The starting design is a 64-residue minibinder that lays its helices against halocyanin, a copper protein from Halobacteria, and threads its tail between two target strands. The structures are models, and every effect on binding described here comes from calculation rather than experiment.

Target sequence: MGNNYFDPIGLHVDPGTTVRFEIAAGAHSATAYENRIPSDASAFDSGVISSGAFKHTFEEPGTYDYYCIPHRSVGMVGRTVVGNPGGPVEESPIPDGDVPESDAIVEQGAIAYGSSTGGDGNSDGGMMGVPGWGLARG

Starting design: QLEEWEKLVKEFDEDPEANAEKVVLRYAELMKEIKDKGKRDKIEKGLQYVGTRYMTGPMRAYIQ

In silico complex, binder last:
């Protein structure tokens, strides 16, 4: 059994893109933080599902944070950037876990869960002060 | 309703494999029916308890 996570944990799409959130194992939801999506965007909530998939079409540009209802307290969170970063999410860190910075998500297109490229911040010595492609560290 | 939910969470805890789908389906039903915030909070806490102990794995996202 793996841990509970969204993979990719960060995803960049164009406005109008449909994303399919699929159960690989376990039971999960993709549930938007209502105060961490673009102000004109509609919140989404797949409900808790144990099989199949939930589809959402992202129309409004900006940054969307979301969580899993059953696994919120253990940090199961994700981020999708639509077009360019923006919105309330950029003013404060996600409350229930960690996600990559929006600029890194745009640069990389998708950031896999477990990657050490979560932002431009300090690293454990593998960072050369440029946006990383997941510099090998060990 | 709430007492039955609490029993189901206990049954899940005793045999998670046998009861995982039942817990998910019942949660969805109860959250559609129950409007009282206090009861909804208790049901959600029960689901989080179950989730911290089981229902593990990834949810994957694909562009279509």
């Amino acid at each position: 059994m793996g841990n509970n996570y969204f993979d990719p944990i960060g995803l960049h799409v164009d406005p109008g893109t449909t994303v399919r959130f699929e159960i690989a194992a376990g039971a999960h939801s993709a549930t938007a933080y209502e105060n961490r999506i673009p102000s004109d965007a509609s919140a989404f909530d797949s409900g808790v599902i144990s099989s199949g998939a939930f589809k959402h079409t992202f129309e409004e540009p900006g940054t969307y944070d979301y969580y899993c209802i059953p696994h919120r307290s253990v940090g199961m969170v994700g981020r999708t950037v639509v077009g360019n970063p923006g919105g309330p999410v950029e003013e404060s860190p996600i409350p229930d876990g960690d996600v990559p910075e929006s600029d890194a998500i745009v640069e990389q297109g998708a950031i896999a869960y477990g990657s050490s490229t979560g932002g431009d911040g300090n690293s454990d010595g593998g960072m050369m002060g440029v946006p990383g492609w997941g510099l090998a560290r060990g | 309703q709430l007492e039955e939910w609490e029993k189901l969470v206990k049954e899940f805890d005793e045999d998670p494999e046998a009861n995982a789908e039942k817990v998910v389906l019942r949660y969805a039903e109860l959250m559609k029916e129950i409007k009282d915030k206090g009861k909804r909070d208790k049901i959600e806490k029960g689901l989080q308890y179950v989730g911290t102990r089981y229902m593990t794995g990834p949810m994957r996202a694909y562009i279509q």

Binder residues 57–63 form a strand, hydrogen-bonded to target Y5 and D7 on one side and R20, E22 and A24 on the other. The loop before it passes target G26 and A27, while the second and third helices rest on target V48, I69 and P70. Each design modifies the best so far, called the parent.

The first design, M59→W, is predicted to diminish binding. Methionine sits mid-strand among target F6, F21, H28, S29 and I49. With tryptophan no reliable pose emerges, probably because the rigid double ring cannot fit that pocket.

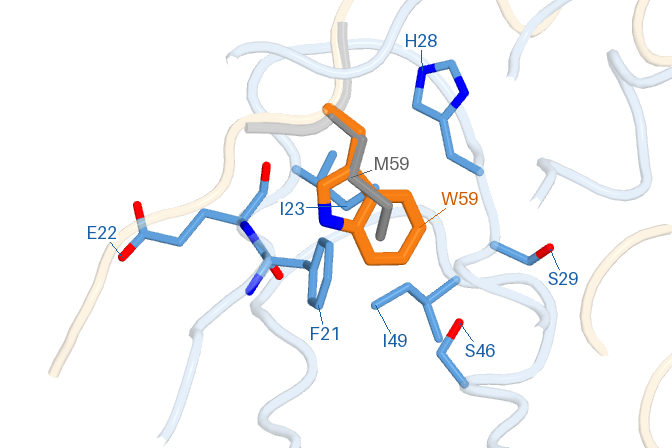
M59→W near target F21, H28 and I49, with the old side chain gray, the new one orange and target residues blue. These views use one predicted model apiece and draw its polar contacts as dashes; the text counts only contacts that most of the models share.

M59→L leaves predicted binding about the same. Leucine keeps the backbone bonds and still meets target F6, F21 and H28, trading S29 and I49 for E22 and I23. The pocket seems to accept either medium-sized hydrophobic residue. The parent stays.

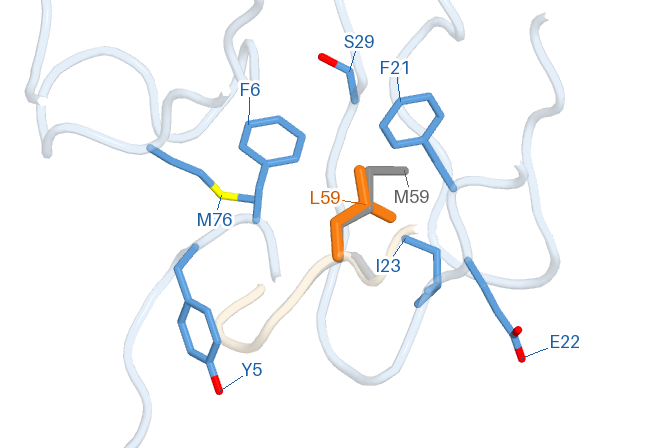
M59→L among target F6, F21 and I23.

A design combining L47→W, T52→E and T56→Y is predicted to bind worse. In the parent, L47 lies against target V48 and P70, T52 grazes the loop around target H71, and T56 touches target N4. The variant has no dependable pose, so the cause is unclear.

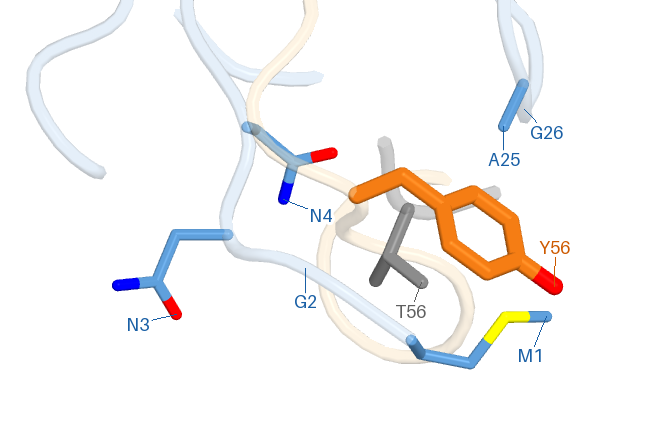
T56→Y, overlaid on the parent's pose, near target N4 and G26.

Together, Q48→M, T56→Y and R60→Y make no appreciable difference to predicted binding and are not kept. Residue 48 moves from target P70 to S73, and Y56 reaches target M1 and G2. Y60 gives up the salt bridge to target D7 but keeps its backbone bond to E22. That bridge appears dispensable, unless the other changes compensate.

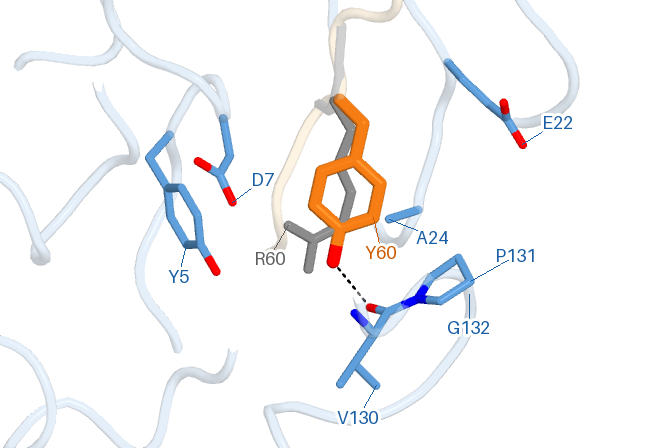
R60→Y beside target D7, E22 and A24.

With Y62→E, predicted binding is again essentially unchanged. The ring that lay against target E22 gives way to a like charge, but the backbone bond to target R20 survives. The backbone may matter more than the side chain here. Tyrosine stays.

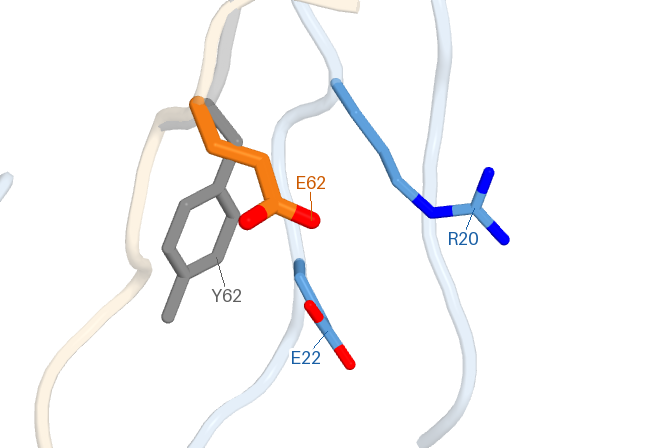
Y62→E next to target R20 and E22.

M55→L is predicted to boost binding, and this design becomes the parent. Both residues touch target A27 and make backbone bonds to A27 and H71. Elsewhere, binder Q48 gains a hydrogen bond to the backbone of target I69. The less flexible leucine may settle the loop, though its own contacts do not explain the gain.

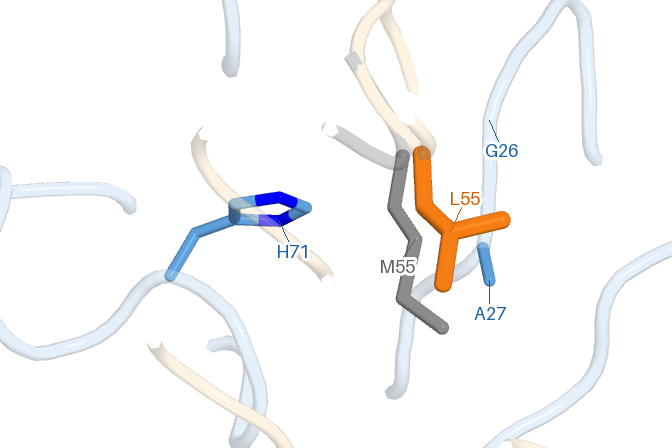
M55→L beside target G26, A27 and H71.

Making L47→F, G51→T and L55→N at once is predicted to diminish binding. F47 leaves target V48 for H71 while keeping P70. Residues 51 and 55 both lose their backbone bonds to target H71, and N55 abandons A27 for G2 and N3. The helices shift too, and no one substitution can be blamed.

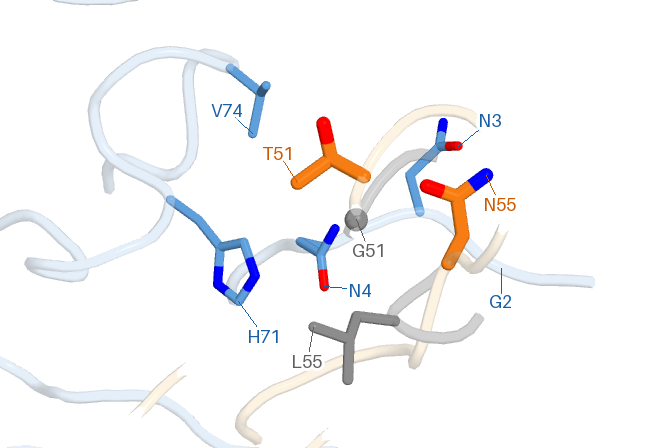
L55→N and G51→T near target G2, N3 and H71, with the parent overlaid on the new pose.

The T56→P design is predicted to bind worse. Threonine makes a backbone bond to target G26, whereas proline, with no amide hydrogen to donate, only rests against A25 and G26. Binder L55 also loses its bond to target A27, suggesting that the ring distorts the loop.

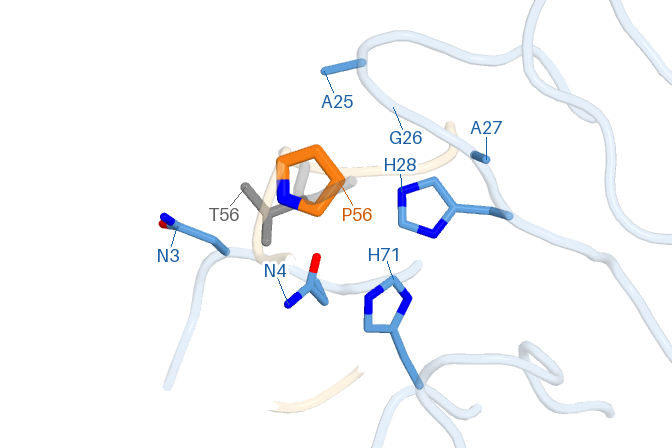
T56→P near target A25, G26 and A27.

At the binder's tip, Q64→D is predicted to diminish binding. Glutamine lies against target T18 and R20. Aspartate keeps the backbone bond to T18 and adds salt bridges to target R20 and K55. These contacts do not account for the decline, although exposed charge pairs often repay little of the cost of shedding water.

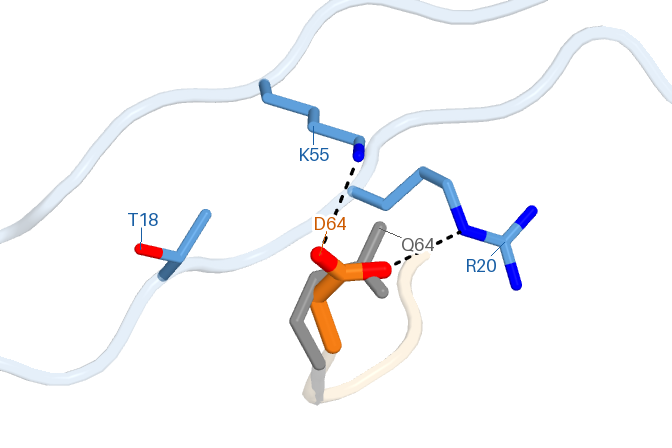
Q64→D with target T18, R20 and K55.

Pairing P58→L with A61→K is predicted to make binding far worse. In the parent, P58 fits between target Y5 and A24, and A61 faces target F21. No trustworthy pose remains. A long, charged lysine aimed at that hydrophobic ring is a plausible problem, but losing the proline could matter too.

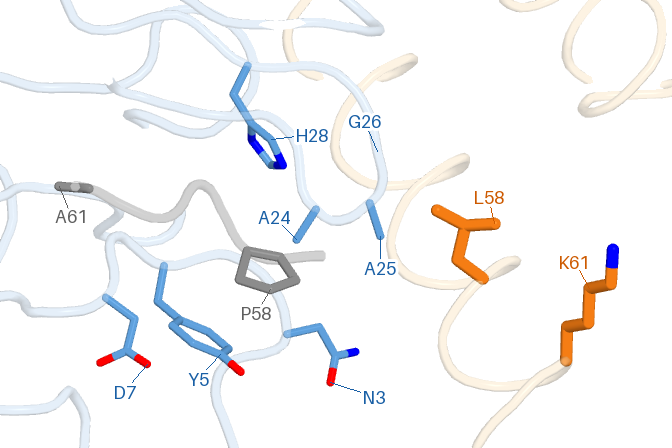
P58→L and A61→K, overlaid on the parent's pose, near target Y5, D7 and A24.

A design with L55→F and Q64→V is predicted to bind worse. F55 touches target G26 and holds on to A27 but loses the backbone bond to H71, and binder Q48 lets go of target I69. V64 keeps glutamine's contacts. That points toward the bulkier ring, without isolating it.

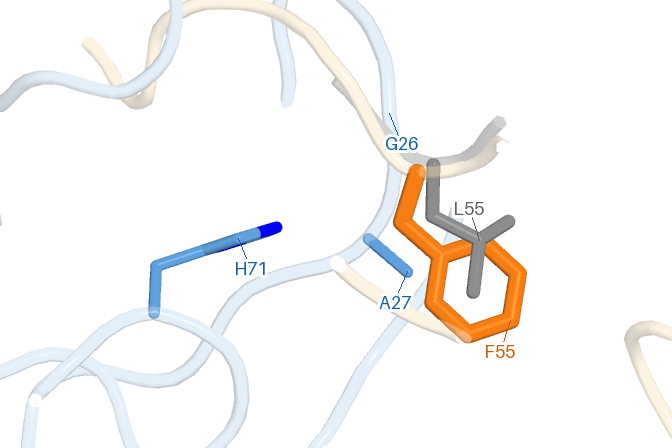
L55→F beside target G26, A27 and H71.

Predicted binding also diminishes with V24→G and P58→T. Glycine removes the binder's contact from position 24 to target V48, and may loosen the second helix. T58 adds hydrogen bonds to target Y5 and H28 but no longer nestles against A24. Whichever substitution is responsible, the extra bonds do not rescue the pair.

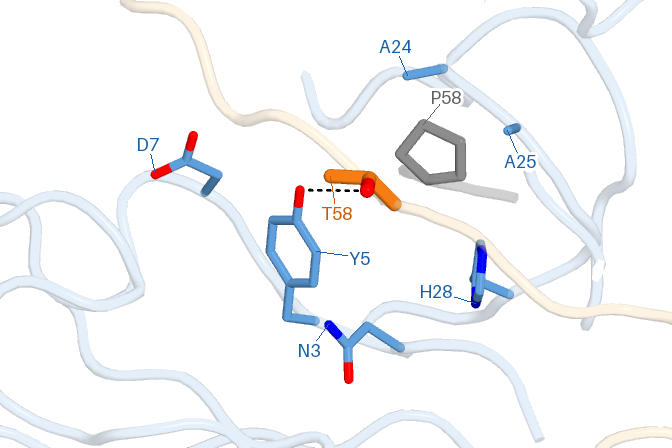
P58→T among target Y5, A24 and H28.

Y27→L with M59→L is predicted to bind far better, giving a new parent. L59 sits in the pocket as it did before, while L27 drops tyrosine's contact with target V48. The binder's first helix now engages the target's C-terminal helix, with binder W5 meeting W133 and R137 and binder V9 meeting W133. Since M59→L alone was neutral in an earlier parent, removing the tyrosine may permit this arrangement, though the pair could act together.

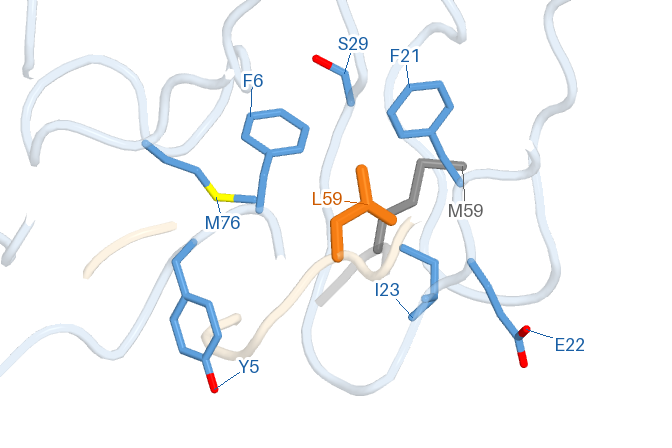
M59→L in the pocket lined by target F6, F21 and I23.

Combining I43→W and I63→Q is predicted to diminish binding. I43 only brushes target A136; tryptophan reaches P131, while binder W5 loses target R137. Q63 keeps target V13 but exchanges L11 for T17, placing a polar group on a hydrophobic patch. Either change could be costly.

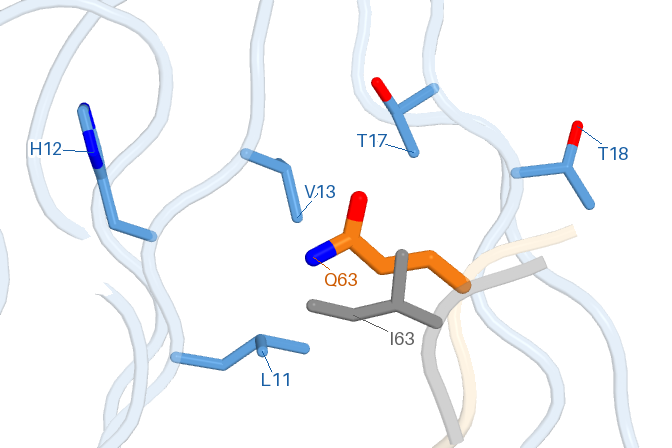
I63→Q near target L11, V13 and T17.

The trio E11→A, Q48→E and T52→I is predicted to boost binding and is carried forward. Position 11 has no lasting target contact in either form. E48 stays on target P70 but loses the bond to I69, and I52 keeps target V74, a natural hydrophobic partner, while leaving H71. Binder L47 now touches target V48, and binder G57 gains a backbone bond to target Y5. The credit belongs to the set.

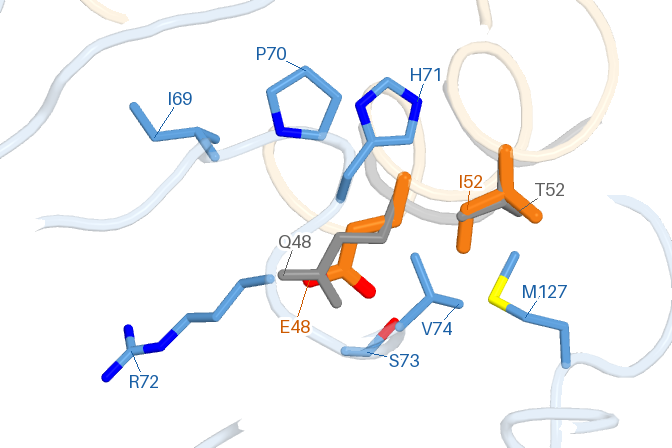
T52→I and Q48→E along target I69, P70, H71 and V74.

Y49→A is predicted to bind worse. Tyrosine lies against target V130 and P131, which alanine does not reach. Binder W5, F12 and V23 all lose target W133 as well, so the ring appears to hold the target's C-terminal segment against the helices.

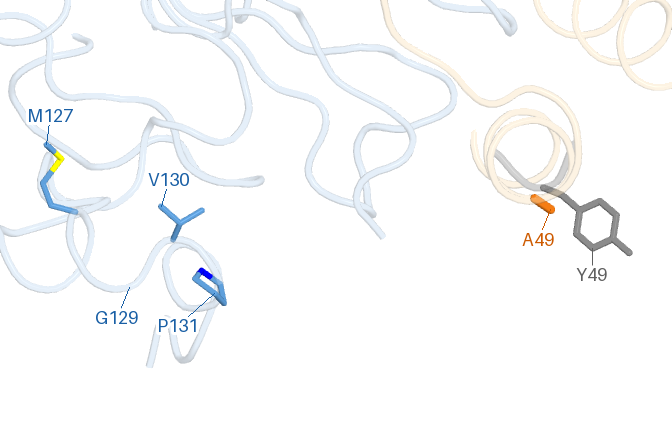
Y49→A near target V130 and P131.

The best design overall carries E11→A, Y27→L, Q48→E, T52→I, M55→L and M59→L. It is predicted to bind far better than the start, with a confidently modelled interface.

Final design: QLEEWEKLVKAFDEDPEANAEKVVLRLAELMKEIKDKGKRDKIEKGLEYVGIRYLTGPLRAYIQ

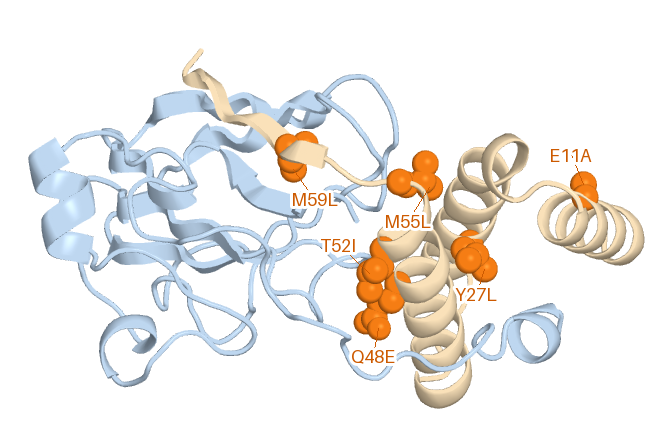
The final complex, with the target pale blue, the binder pale orange and side chains that differ from the start as orange spheres.

The predictions favor a binder whose residues 57–64 pair with the target's backbone on both sides. Position 59 wants leucine or methionine in the pocket by target F6 and F21, and tryptophan is best avoided. P58, a small A61 and a hydrophobic I63 are worth keeping, though each was changed only alongside another residue. Positions 60 and 62 look more tolerant, while aspartate at 64 is disfavored despite its salt bridges.

In the loop, the models prefer leucine at 55 and no proline at 56, preserving backbone bonds to target G26, A27 and H71. On the helices, they favor L47 against target V48 and P70, G51 beside H71, and Y49 over V130 and P131, with binder W5, F12, V23 and V50 gathered around target W133. L27, E48 and I52 belong to favored combinations. Throughout, snug hydrophobic packing and intact backbone pairing are better guides to predicted binding than added bulk or extra polar contacts.